# Mutating a minibinder against an NADPH-dependent FMN reductase

The starting design was a 77-residue minibinder that lay with three strands and their neighbouring loops across a helix and adjoining strand of its target, an FMN reductase (NADPH) from Alphaproteobacteria. All structures and outcomes here came from computational prediction, and binding was never measured.

Target sequence: MTEPLNLFAFSGSHSSNSKTAILIDAVVEEIARTLPIRVTSANIAPFMDNPLGQRRKDLPETARAILDGIENADLLVMGSPVYKGSYSGAFKHVIDMIEPEGLLHKPVLLCAAGGGQRHALMVEHQLRPLFGFFGAASAPIAIYASAADFTEDKITDPALQDRIRLAVKGFAQMVNTI

Starting binder sequence: MEKTIILEDGEEATFEIEENPKFDPSSLSPEPVYEKKDKDGNTISIYVQRFKSLSTGEPRFLFVVKKNGKPVYSKAE

At one end, the binder's Leu54 rested among the target's Ala21, Ile24, Ser41 and Ala42, while the flanking Ser53 and Ser55 hydrogen-bonded to the target's Asp25. In the middle, the binder's Gln49, Phe51 and Leu62 covered the target strand from Ile37 to Val39, and its Arg60 formed a salt bridge with the target's Glu29. Further along, binder Ser74 held the helix end at target Ala32, and binder Leu28, Val64 and Pro71 gathered around Pro4 in the target's N-terminal tail.

Every mutation was in the binder, and each variant was built on and compared with the best design so far. Mutations came in groups, so their individual effects were usually uncertain.

## The target's N-terminal tail and helix ends

The first variant, E8K with K66Y, ranked higher than the start. In a binder loop, Glu8 had made no steady contact, whereas Lys8 hydrogen-bonded to the backbone of the target's Arg33. An amine plausibly suits this spot, since helix ends expose carbonyl oxygens. On binder strand 5, Tyr66 kept the old lysine's hydrogen bond to the backbone of target Thr2 and also lay against Met1 and Thr2. The binder's Tyr47 gained contact with that methionine, while its Pro71 lost contact with target Met1 and Glu3. Either mutation could have supplied the gain, and both were carried forward.

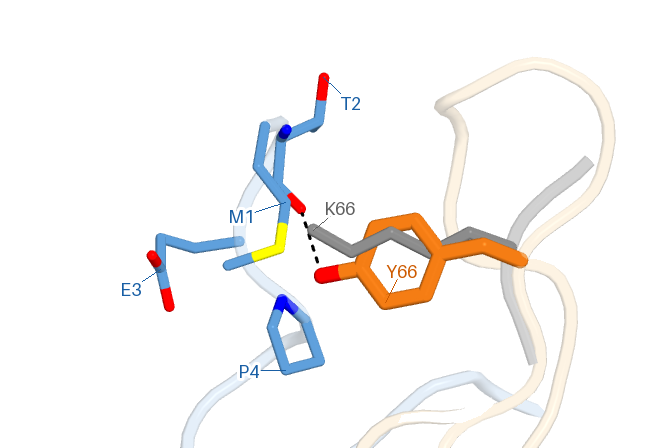
K66Y beside the target's Met1, Thr2, Glu3 and Pro4, with the old side chain in gray, the new one in orange and target residues in blue. In every panel, a dashed line is a polar contact in that particular model; some don't hold up in repeat predictions, and the text doesn't count them.

L54P with Y73I ranked about the same and was not kept. The binder's Leu54 had by then reached target Ala9 as well. Proline lost Ala9, Ala21, Ala42 and the backbone hydrogen bond to Asp25, as expected of a residue with no amide hydrogen, but still touched Ile24, Asp25 and Ser41. On binder strand 6, Ile73 settled against target Arg33 and Thr34, where tyrosine had only grazed the surface. Binder Arg60 gained a salt bridge to target Asp25, and binder Lys8 lost its hydrogen bond. Gains and losses may have cancelled.

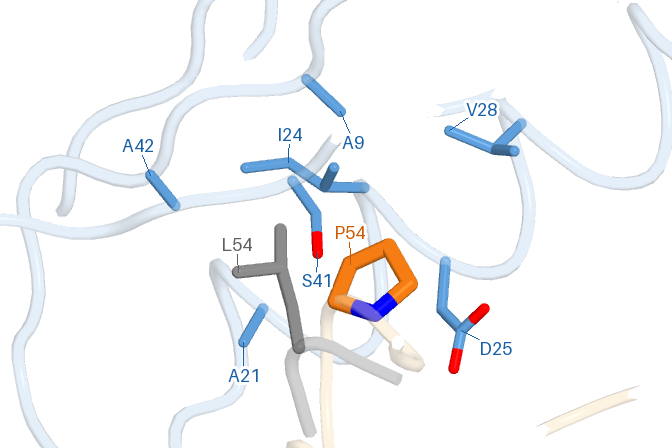
L54P among the target's Ala9, Ala21, Ile24, Asp25, Ser41 and Ala42.

## The target strand and the helix beside it

Q49N with V72N ranked lower. On binder strand 4, Asn49 preserved both glutamine's contact with target Arg38 and its hydrogen bond to the Val39 backbone. On strand 6, Val72 had brushed target Leu35 and Pro36, and asparagine brushed only Pro36. These small differences did not explain the drop, though asparagine is generally less comfortable in a strand than either residue it replaced.

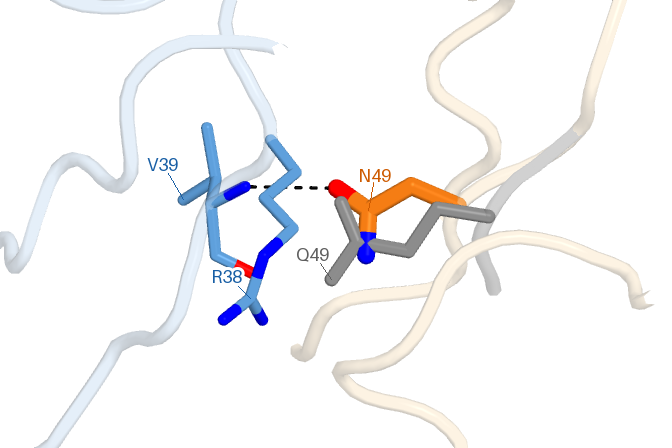
Q49N next to the target's Arg38 and Val39.

Q49M with S53K also ranked below the best design so far. Binder Met49 still lay against target Arg38 but lost the hydrogen bond to Val39. At the end of the same binder strand, Lys53 leaned on target Asp25 without replacing serine's hydrogen bond, so an opposite charge did not automatically yield a salt bridge. Binder Leu62 also lost contact with target Ile37. The missing polar interactions were a plausible cause.

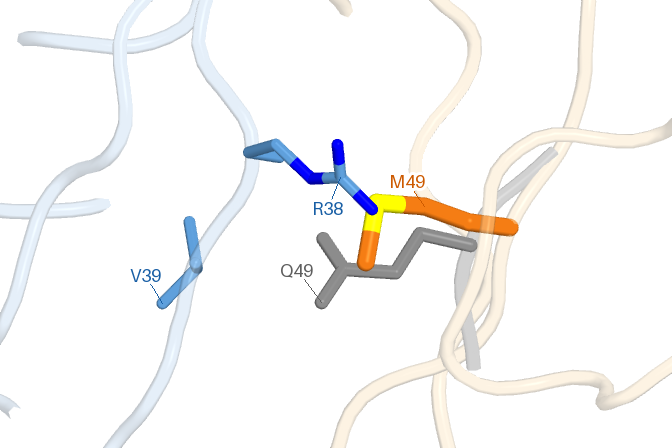
Q49M alongside the target's Arg38 and Val39.

Combining L54N with R60E gave a variant that ranked far lower. The prediction could not place this binder reliably, so only the old contacts offered clues. Asparagine put a polar amide where binder Leu54 had filled a largely nonpolar patch. On binder strand 5, glutamate replaced the partner of target Glu29 with a like charge. Either could have been damaging.

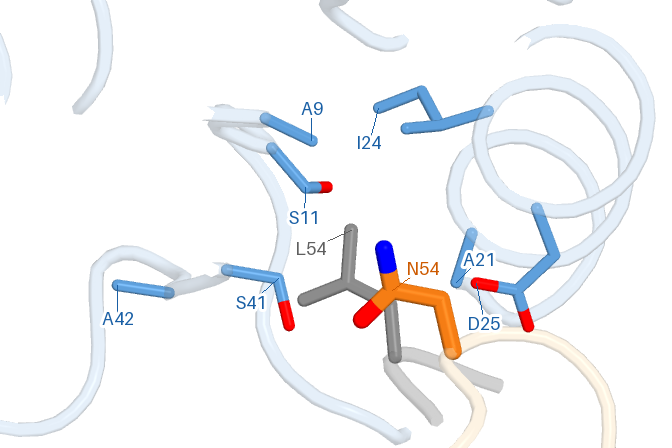
L54N, with the variant laid onto the earlier design's pose, near the target's Ala9, Ala21, Ile24, Asp25, Ser41 and Ala42.

S26K with S53W ranked lower. The binder's loop residue Ser26 had made a backbone hydrogen bond to target Arg38, which Lys26 merely skimmed. Binder Trp53 spread across target Asp25, Val28 and Glu29, but serine's hydrogen bond disappeared, as did the salt bridge from binder Arg60. The large ring may have covered acidic groups while depriving them of polar partners.

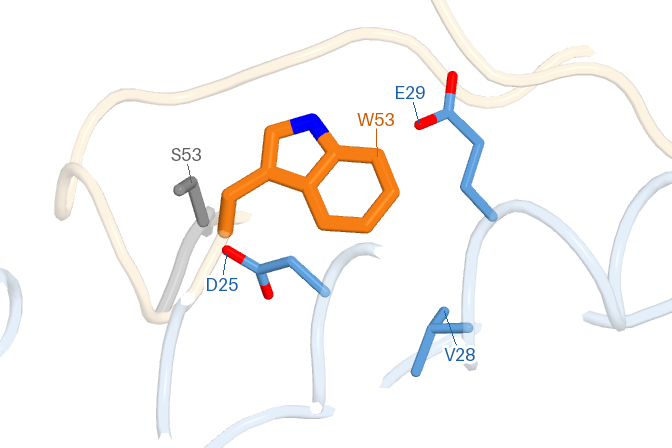
S53W against the target's Asp25, Val28 and Glu29.

With Q49R and A76L, the design ranked far lower. Binder Arg49 kept the hydrogen bond to target Val39 but lost contact with Arg38, perhaps through charge repulsion. Leu76, on binder strand 6, came only loosely against target Val28, Glu29 and Ala32, where alanine had grazed Glu29. The binder's Phe51 and Leu62 lost their contacts with target Val39 and Ile37, respectively, suggesting that the added bulk disturbed the central packing.

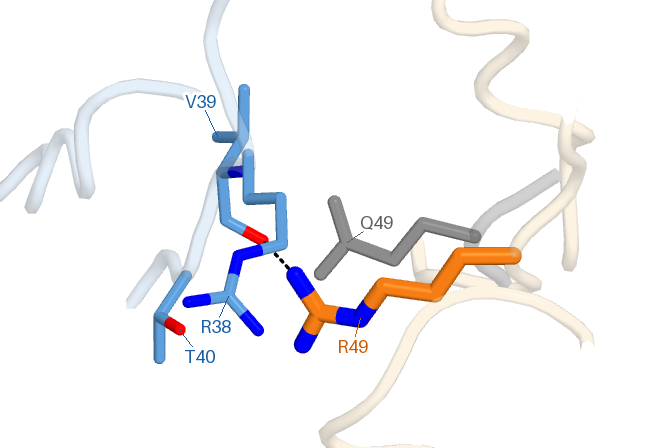
Q49R near the target's Arg38, Val39 and Thr40.

K52I with E77Q left the ranking essentially unchanged and was not adopted. Position 52, on binder strand 4, only just reached target Ser41 with either side chain. The binder's terminal residue 77 had no steady contact before or after. Both charges appeared dispensable.

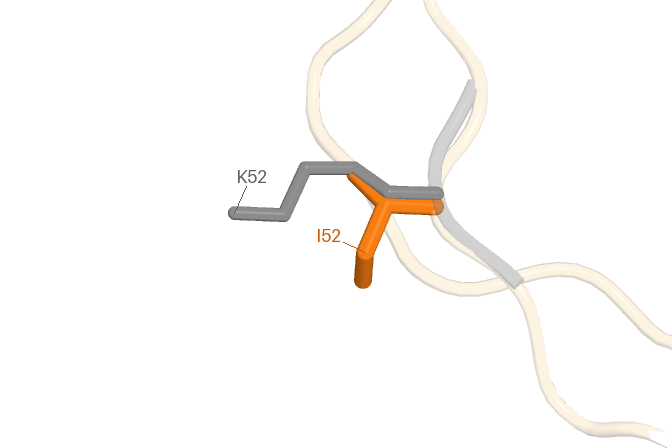
K52I, with no target residue close enough to be drawn.

## The nonpolar patch and the edges of the interface

Y47I with L54I ranked level with the best design so far, which stayed in place. On binder strand 4, Ile47 maintained tyrosine's contact with target Met1. Binder Ile54 kept the backbone hydrogen bond to target Asp25 and all of leucine's packing partners except Ala42. Binder Gly69 also gained a backbone hydrogen bond with target Thr2. Both sites seemed to accept another sizeable hydrophobic residue.

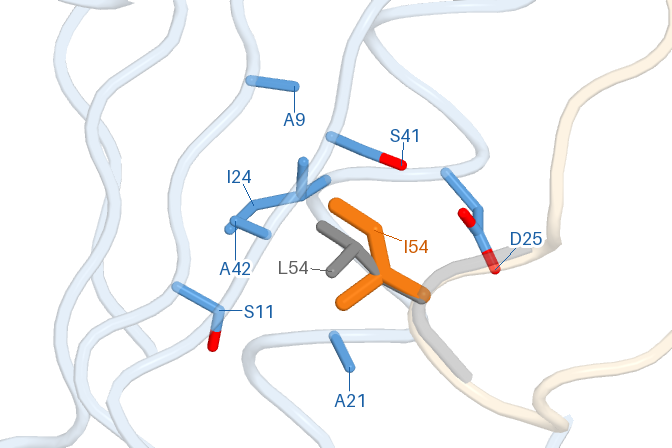
L54I among the target's Ala9, Ala21, Ile24, Asp25, Ser41 and Ala42.

S53Y with S55V ranked lower. Binder Tyr53 lay over target Asp25 and Glu29 and hydrogen-bonded to Glu29 instead of Asp25. In the binder loop, Val55 retained contact with target Ala21 and Ile22 and the backbone bond to Asp25, but could only press its side chain against that aspartate. The carboxylate thus lost both serine hydroxyls. Every variant that enlarged Ser53 had fallen in rank, which suggested a preference for a small donor, although each carried another mutation.

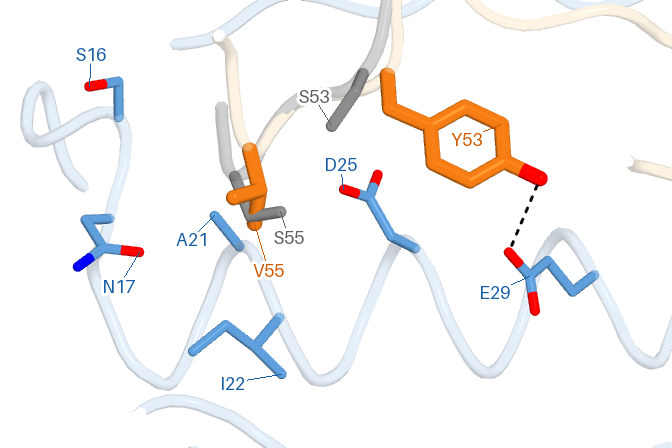
S53Y and S55V beside the target's Asn17, Ala21, Ile22, Asp25 and Glu29.

Y47A with Q49N ranked far lower. Binder Ala47 scarcely reached target Met1, while Asn49 again kept glutamine's contacts. Binder Pro32 picked up Met1 and binder Gly69 hydrogen-bonded to target Thr2, without rescuing the design. Since the earlier Q49N variant fell less and isoleucine was tolerated at 47, lost bulk there was a reasonable suspect.

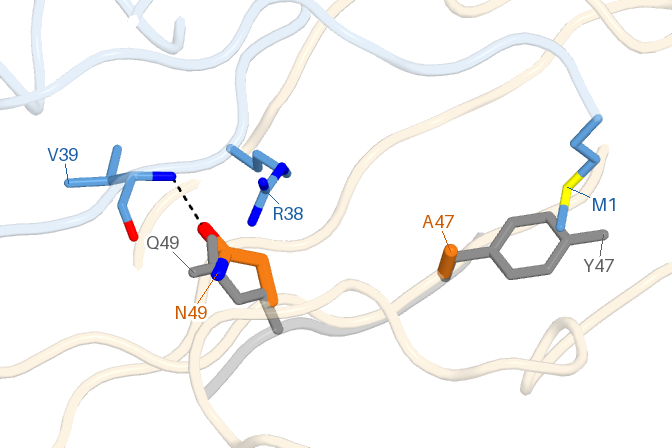
Y47A and Q49N with the target's Met1, Arg38 and Val39.

The S74M and K75R variant ranked far lower too, and its position on the target was too uncertain to read new contacts from. On binder strand 6, Ser74 had sat against target Ala32, sharing a backbone hydrogen bond with it and bonding to the Ile37 backbone as well. Binder Lys75 had only brushed Ala32. Methionine, longer and lacking a hydroxyl, probably fitted this tight spot poorly, but the arginine could not be ruled out.

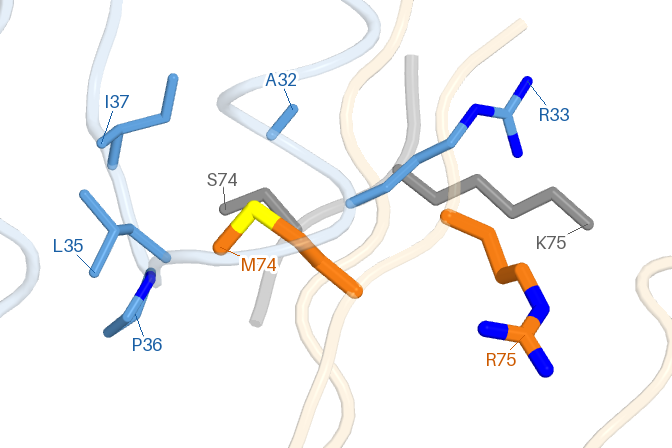
S74M and K75R near the target's Ala32, Arg33, Leu35, Pro36 and Ile37.

K52R with Y73W made no real difference to the ranking and was left behind. Like their predecessors, binder Arg52 hardly met target Ser41, and binder Trp73 only skimmed target Ala32, Arg33, Leu35 and Pro36. Binder Ser74 and Gly69 gained hydrogen bonds to the target backbone, while binder Lys8 lost its own. Larger side chains at these peripheral sites apparently added little.

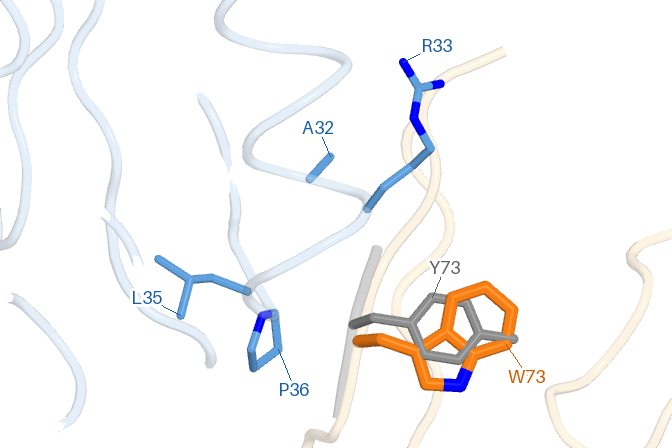
Y73W near the target's Ala32, Arg33, Leu35 and Pro36.

## Around the target's Val28, Arg38 and Val39

Q49S with F51Y ranked higher and became the best design so far. Binder Ser49 gave up the hydrogen bond to target Val39 and most contact with Arg38, so neither was indispensable. On the same binder strand, Tyr51 kept phenylalanine's contact with Val39 and added target Val28, spanning strand and helix. Binder Leu28 now reached target Arg38 and binder Ser74 bonded to the backbone of target Leu35, although binder Pro71 lost target Pro4. The smaller serine may have let its neighbours settle, but the two mutations were never separated.

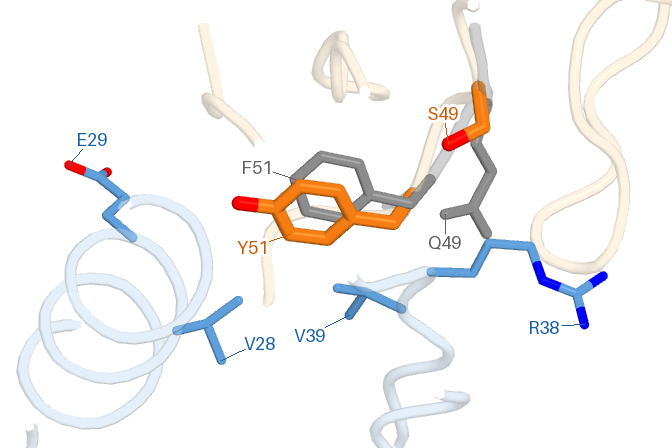
Q49S and F51Y beside the target's Val28, Glu29, Arg38 and Val39.

Adding K22P, S26P and K52I produced a variant that ranked higher, and all three were kept. Binder loop position 22 had no steady target contact with either residue. Binder Pro26 lost serine's backbone hydrogen bond to target Arg38 and lightly touched Arg38, Val39 and Thr40. Binder Ile52 retained a backbone hydrogen bond to target Ser41 that Lys52 had by then acquired, and binder Pro71 regained target Pro4. The contacts offered little explanation. Since K52I had appeared in a neutral variant earlier, loop stiffening by the prolines was one possibility.

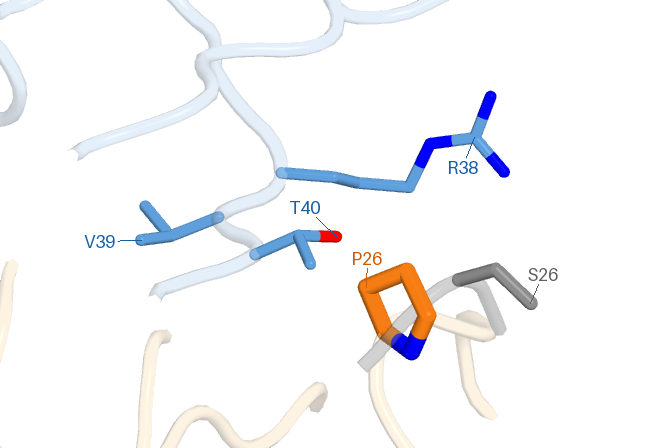
S26P near the target's Arg38, Val39 and Thr40.

## What this target wants from a binder

The best design overall carried E8K, K22P, S26P, Q49S, F51Y, K52I and K66Y. It ranked far higher than the start, with a confidently predicted interface, although binder Tyr66 was no longer among its main contacts.

Final binder sequence: MEKTIILKDGEEATFEIEENPPFDPPSLSPEPVYEKKDKDGNTISIYVSRYISLSTGEPRFLFVVYKNGKPVYSKAE

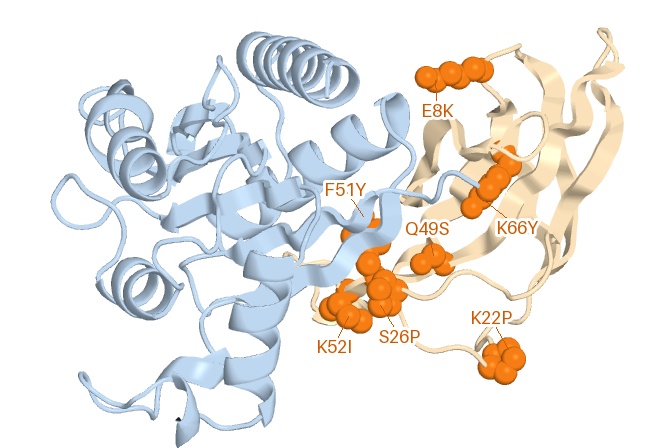
The final complex, with the target in pale blue, the binder in pale orange and side chains that differ from the start as orange spheres.

The predictions favored a hydrophobic residue such as leucine or isoleucine at binder position 54, against the target's Ala21 and Ile24, flanked by serines at 53 and 55 to satisfy the target's Asp25. They favored keeping binder Arg60 opposite target Glu29, and a small hydroxyl at binder position 74 against the target backbone near Ala32 and Ile37.

In the centre, the preferred binder paired Tyr51, across the target's Val28 and Val39, with a small Ser49, while its Leu62 covered the target strand. Its Leu28, Val64 and Pro71 surrounded the target's Pro4. Lysine at binder position 8 and loop prolines at 22 and 26 accompanied gains, while the side chains at 52, 73 and 77 appeared tolerant.

With the caveat that no mutation was tested alone, the predictions argued against bulk at binder positions 53 and 74, asparagine, methionine or arginine at 49, alanine at 47, and a polar residue at 54 combined with an acidic one at 60.